# Editing a minibinder against a ClpP-related head maturation protease

The surface this binder covered was mostly loops, bordered by a few helices. It offered exposed backbone for hydrogen bonding, a hydrophobic patch, a tryptophan and a tyrosine, and several charged side chains. It belongs to the ClpP-related head maturation protease of Finegoldia magna.

Target sequence: MADGKIEYKFLSEEKNGRKYLTLSGRVAKSSFWTGDDVISAKSITKELENTTVPITVYLNTQGGDVFEGIEIYNLFKNHQSDITVEITGLCASAGTFIALGADKVVMDTGTQFMIHQASTIAYGNKEDIQKSLNALESIDKSIISIYKAKTGKSDEELEDMLKKETWFDCEKALENGFIDEIKETVPKQKDGEEKNNQSNIDIQNLVDLITDELEKRNAGTEQKPVEEEKTNKISNFSKFMKGM

The starting minibinder, 73 residues long: SKSIRELLNENPIISTSKADLLLMHAEFVAEQIAKDPDNPELREIVDQLTEEEREVHREVAERHGVEIPEYLR

Computed backbone of the complex, before any changes:
Amino acid sequence: MADGKIEYKFLSEEKNGRKYLTLSGRVAKSSFWTGDDVISAKSITKELENTTVPITVYLNTQGGDVFEGIEIYNLFKNHQSDITVEITGLCASAGTFIALGADKVVMDTGTQFMIHQASTIAYGNKEDIQKSLNALESIDKSIISIYKAKTGKSDEELEDMLKKETWFDCEKALENGFIDEIKETVPKQKDGEEKNNQSNIDIQNLVDLITDELEKRNAGTEQKPVEEEKTNKISNFSKFMKGM
Amino acid sequence: SKSIRELLNENPIISTSKADLLLMHAEFVAEQIAKDPDNPELREIVDQLTEEEREVHREVAERHGVEIPEYLR
């Protein structure tokens, strides 16, 4: 079976008055058992310390620890600098909290945004299980509050999306209010094989893209297309998940 | 000395990824094995795991130099 693991990256660079963070991999609290190869509130706090310039975060994450994700959300939300998150592959689960802490959320073409309910493992008697259920209900309410603040959707609609494990491509994420912008690439080749009615539609779209790019260059601003990373498959151990 | 049940009730493992939840559980179990490999709750917990889930637990324990107890082999 294909492995769905996203490799860890933590890169930091500052140039031309802007800080660039590349964050890939698992969201978790850093410890002896999780190691340092995780996206953690501790490492983010260190990177944000004494940062006053605008920040761009390139994010590619499967998610992980709910409370760690919520902490990073609040670190971004409360930070004085303007923060843009650009999703470069997968932004799933607790990773979506991280993205939504930013002032602006961008998805590259071909990327995915996925939301679903929190999960836990509980052992014990009826009272222990009930405590775990109560905690999950409260945590899902917090998760819904994060999405509601960004999208303006009702609690009921968000609850339904979480139950169904909803995957959004960049167009759907934009339409539903989870992101602010799709980062388009300029078409790289002029392909000449014409098809009747379809060719006319494609040409107009190409003209629009070229016109937009020329306006950007005339304004003295140049932007590179963002390349999309390949999809990783995620292993599923659903039998292990109990107490839901 | 709190039981594993008490530890999890006070410090629940919560993730929005089922794969990550399994990994977090394996990390927690490896920690508990390192502290007391003869804890009878550990055998009960491992007995409820599928073989695929046990393999994840073995891999995590080995990664951290934790000796694999008989009930996890």

All structures and binding effects described here were computed, and none is an experimental finding. A script chose the edits, and each variant was compared with its parent, the best design up to that point.

## E to D at position 27 and E to Q at position 53

The binder's E27, in helix 2, formed a salt bridge with target R26 and lay against target W33 and T34. Its E53, in helix 4, touched target F237. Predicted affinity after these edits fell sharply, and the parent stayed.

D27 kept the salt bridge but lost the packing, and Q53 only grazed target F240. Aspartate is one carbon shorter and may have lacked the reach, although either edit could have caused the drop.

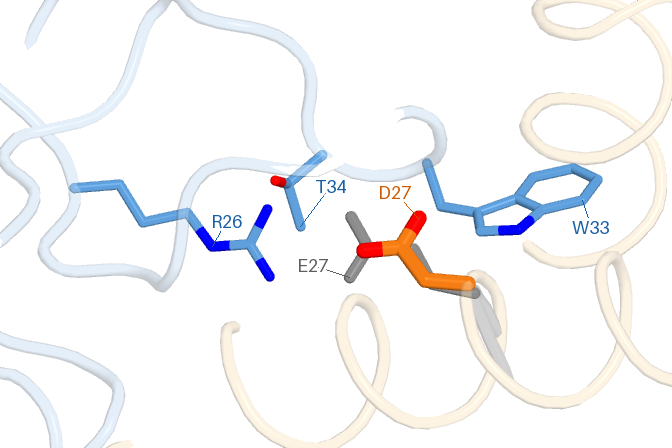
E to D at position 27, with the old side chain in gray, the new one in orange, and target R26, W33 and T34 in blue. Throughout, dashed lines are the polar contacts of just the one model drawn; the discussion ignores those that don't recur across predictions.

## A to V at position 34

The binder's A34, in helix 2, rested on target W33. This variant's modelled binding was on par with the parent's, so the edit was not kept.

Valine met the same tryptophan, while binder E27 lost contact with target T34. The extra bulk apparently added little.

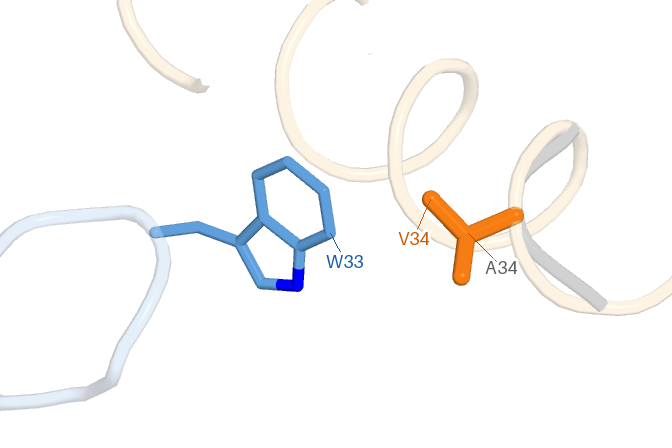
A to V at position 34, beside target W33.

## L to I at position 22 and M to D at position 24

In the binder's helix 2, L22 touched target F237 and F240, and M24 lay against target D65. With both edits applied, predicted binding went far down, and the pair was discarded.

I22 only brushed target I121. D24 formed a salt bridge with target R26, but binder D20 lost its own, and the new carboxylate sat near target D65. Repulsion between those acids plausibly contributed.

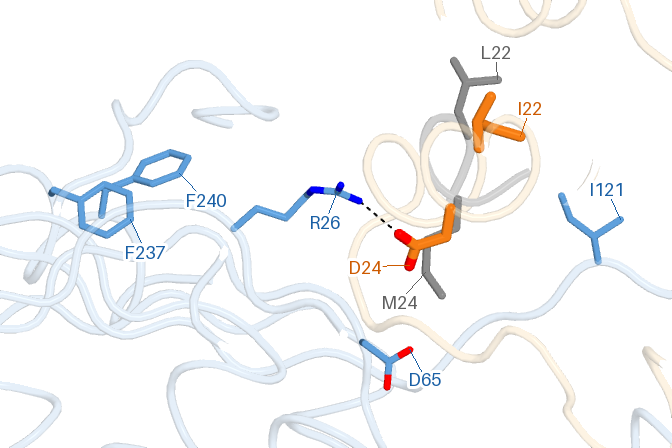
L to I at position 22 and M to D at position 24, with target R26, D65, I121, F237 and F240.

## I to L at position 13 and I to Y at position 45

The binder's loop residue I13 hydrogen-bonded through its backbone to target T120, and its I45, in helix 3, touched target Y123. On this prediction, the edits made binding weaker, and neither was kept.

Both new residues retained those contacts, but the binder shifted. Its L8 left target Y123, and its T16 lost a backbone hydrogen bond to target S93. The larger tyrosine may have crowded the site, though it was never tried alone.

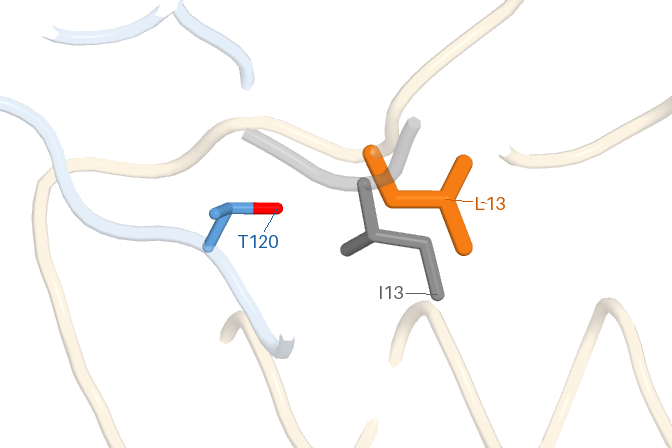
I to L at position 13, beside target T120.

## I to F at position 14

The binder's I14, in the same loop, paired its backbone with that of target V66 and nestled against target V66, F67 and I139. Grafting phenylalanine onto the parent left its predicted grip about the same, so isoleucine stayed.

F14 kept those contacts and also reached target T120, A135 and L136, while binder H64 lost a hydrogen bond to target F32. The patch seemed to accept a ring without rewarding it.

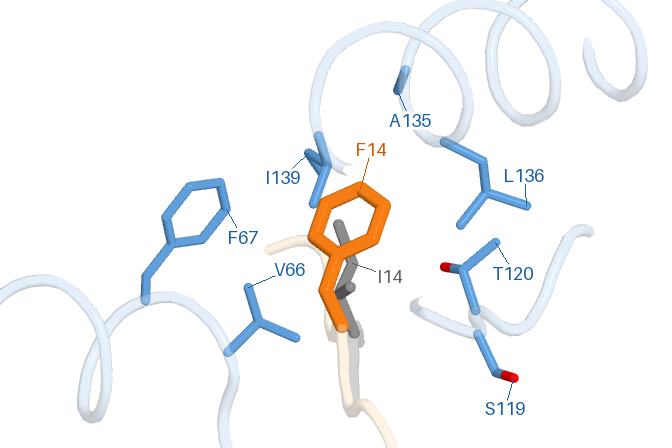
I to F at position 14, among target V66, F67, T120, A135, L136 and I139.

## L to I at position 8 and L to A at position 21

The binder's L8, in helix 1, leaned on target Y123, and its L21, in helix 2, covered target S119, T120 and I121. Computed affinity increased, and this variant became the parent.

I8 hardly reached target Y123, and A21 kept only target S119 and T120. Elsewhere, binder T16 gained a hydrogen bond to the backbone of target G64 and binder Q48 met target Y123, though binder N9 lost its bond to target D128. A smaller residue at 21 may have let the neighbouring loop settle, but the credit belongs to the pair.

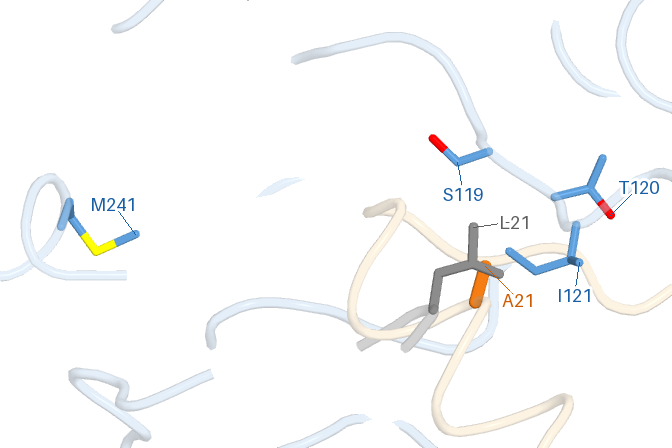
L to A at position 21, with target S119, T120 and I121.

## D to R at position 20 and L to P at position 22

In the new parent, binder D20 formed a salt bridge with target R26, and binder L22 now touched target I121. This variant's predicted binding was far weaker, and it was dropped.

The binder could not be placed reliably, leaving no new contacts to read. Both edits are suspects: arginine would face another positive charge, and proline tends to break helices.

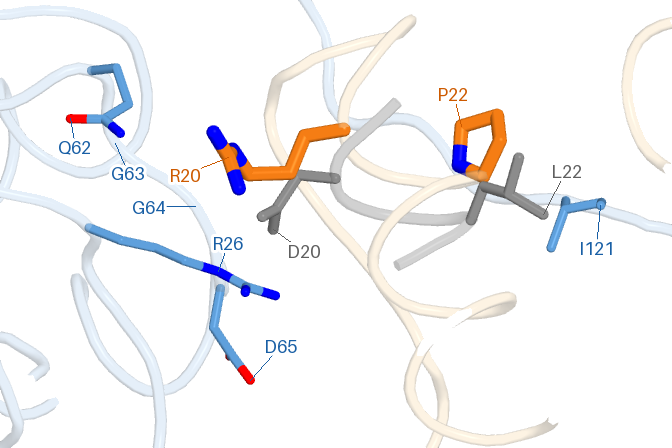
D to R at position 20 and L to P at position 22, with target R26, G64, D65 and I121.

## L to I at position 22

This edit returned on its own, replacing the binder leucine that lay against target I121. Once it was applied, modelled binding went up, and the edit was carried forward.

I22 made only glancing contact with target I121, so the contacts do not explain the gain. The result suggests that aspartate at binder position 24 drove the earlier paired loss, although the parent had since changed.

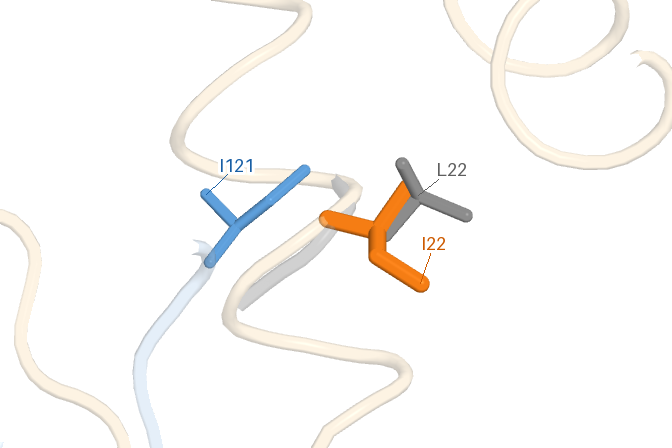
L to I at position 22, beside target I121.

## H to K at position 64

The binder's H64, in helix 4, lay against target F32 and W33 and hydrogen-bonded to the backbone of each. Lysine was predicted to make binding stronger, and it joined the parent.

K64 still touched both aromatic residues but bonded only to the backbone of target F32. Its flexible chain may have fitted the rings more comfortably while offering a charged amine to the backbone.

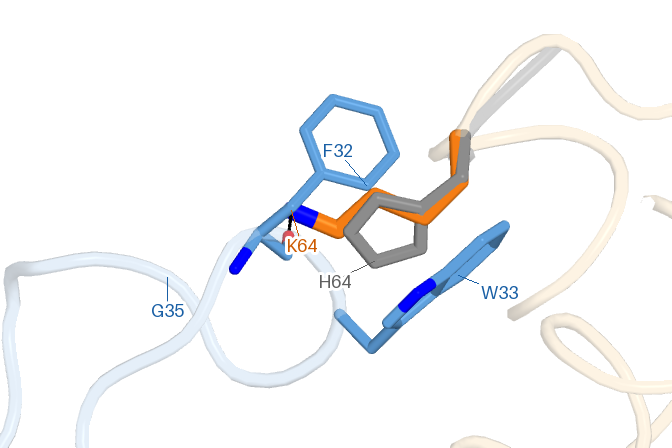
H to K at position 64, with target F32, W33 and G35.

## Q to E at position 48

The binder's Q48, in helix 3, rested on target Y123 and hydrogen-bonded to the backbone of target G124. Putting glutamate there greatly loosened the computed grip, and the parent stood.

E48 lost the hydrogen bond and scarcely met the tyrosine, and binder R5 lost its salt bridge with target D128. Glutamine can donate a hydrogen bond where charged glutamate cannot, which probably mattered here.

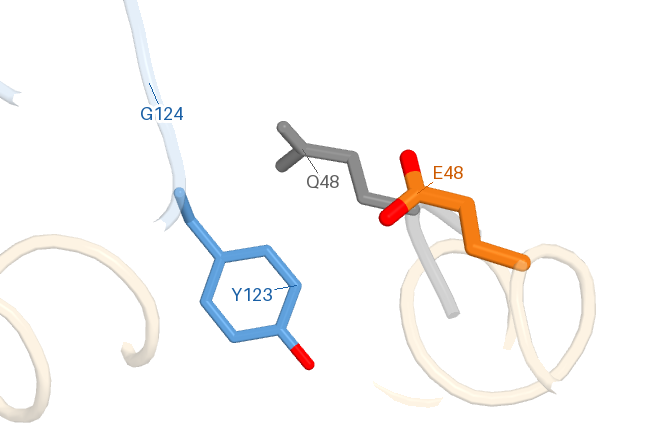
Q to E at position 48, with target Y123 and G124.

## S to T at position 17

The binder's loop residue S17 just skimmed target S119. Predicted affinity was roughly maintained after the edit, which was not adopted.

T17 lightly touched target H116 and S119, and binder I14 gained contact with target A135. The position seemed too peripheral for an added methyl group to matter.

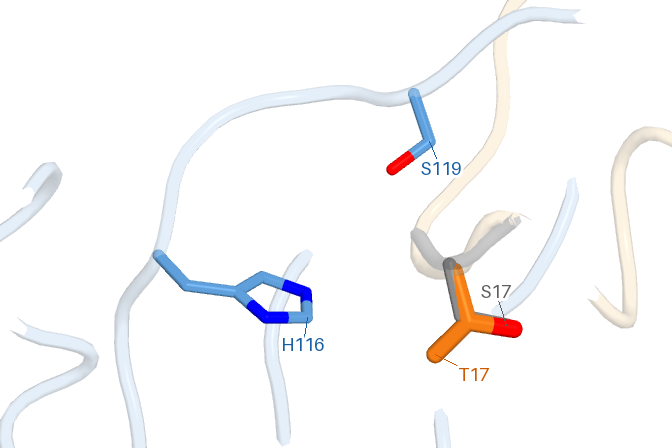
S to T at position 17, near target H116 and S119, with the old binder laid onto the new pose.

## P to V at position 12

The binder's P12, also in the loop, sat against target A135. The valine variant's modelled binding was much weaker than the parent's, so proline stayed.

V12 found no consistent partner, and the salt bridge from binder R5 to target D128 disappeared. Proline's rigid ring may have held both the loop and the preceding helix in place.

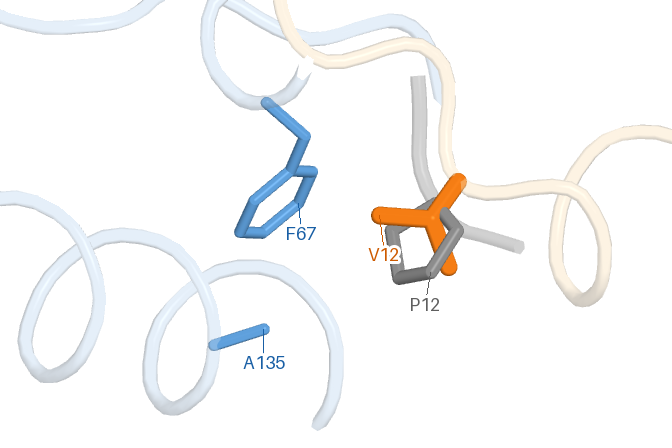
P to V at position 12, with target F67 and A135.

## E to S at position 53

In this parent, binder E53 made only faint contact with target I121. With serine in its place, expected binding went down steeply, and the edit was rejected.

The binder shifted, S53 grazed target I203 and Q204, and binder R5 again lost its salt bridge. The local contacts do not explain so large an effect. It also cautions against blaming position 27 alone for the first variant, which likewise removed E53.

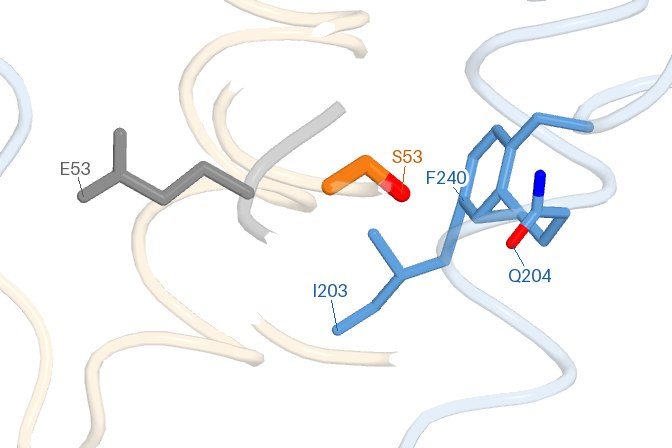
E to S at position 53, with target I203, Q204 and F240 and the old binder laid onto the new pose.

## E to K at position 27

The binder's E27 still paired with target R26 and touched target W33 and T34. On this prediction, reversing its charge made binding far weaker, and glutamate was retained.

No dependable bound arrangement emerged. Lysine presumably turned attraction to target R26 into repulsion.

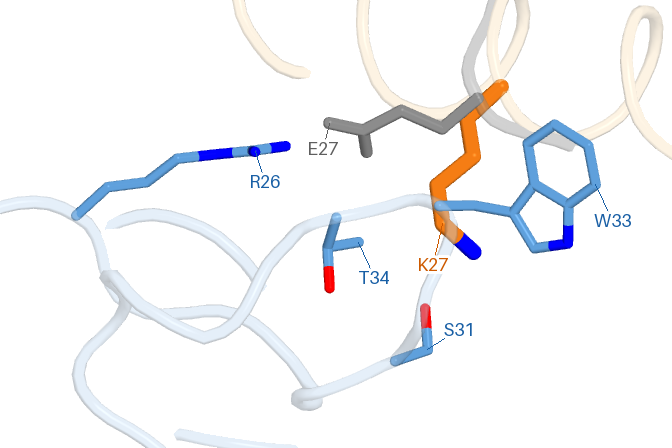
E to K at position 27, near target R26, W33 and T34, with the variant laid onto the parent's pose.

## H to L at position 25

The binder's H25, in helix 2, touched target I121 and Y123 and hydrogen-bonded to that tyrosine. Swapping in leucine loosened the predicted grip, so the parent was kept.

L25 held only target I121, and binder Q48 lost its contacts with target Y123 and G124. Histidine's polar ring probably helped organize this corner in a way leucine could not.

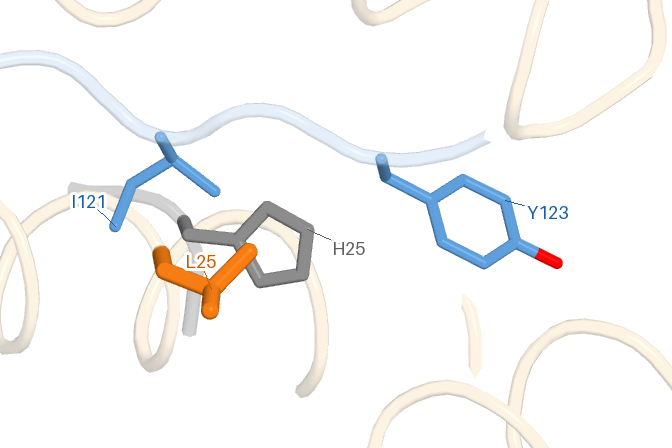
H to L at position 25, with target I121 and Y123.

## The final design

The best design carried L to I at position 8, L to A at position 21, L to I at position 22 and H to K at position 64. Its predicted binding was far better than the starting design's, and its interface was modelled with confidence.

Final sequence: SKSIRELINENPIISTSKADAILMHAEFVAEQIAKDPDNPELREIVDQLTEEEREVHREVAERKGVEIPEYLR

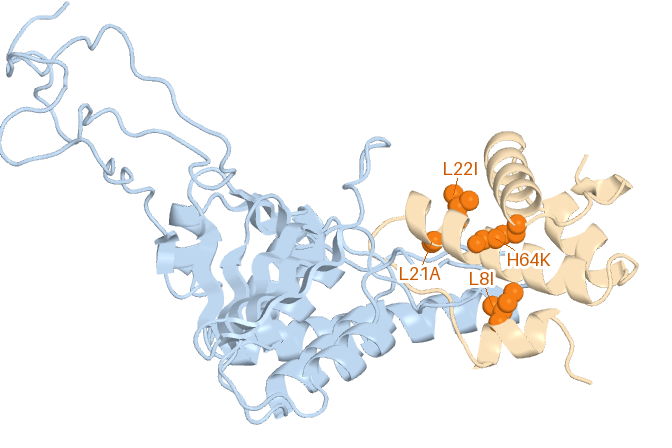
The final complex, with the target in pale blue, the binder in pale orange and the side chains that differ from the start as orange spheres.

## What this target wants from a binder

The predictions favor a binder loop at positions 13 to 16 that hydrogen-bonds, largely through its backbone, to target G64, V66, S119 and T120. They favor proline just before it at 12 and a hydrophobic residue at 14, where isoleucine and phenylalanine served about equally. Binder T16, never edited, added side-chain hydrogen bonds.

Around that loop, they favor acids at binder positions 20 and 27 facing target R26, and lysine over histidine at 64 against target F32 and W33. Binder H25 and Q48 supplied packing and hydrogen bonds around target Y123, while binder R5 paired with target D128, a link missing from several much poorer variants. Isoleucine at 8 and alanine at 21 were favored as a pair, and isoleucine at 22 and glutamate at 53 for reasons the contacts left open.

The predictions argue against positive charge facing target R26 and against removing the hydrogen-bond donors at binder positions 25 and 48. Less certainly, since these came in paired edits, they disfavor an acid beside target D65, proline in helix 2 and tyrosine at binder position 45.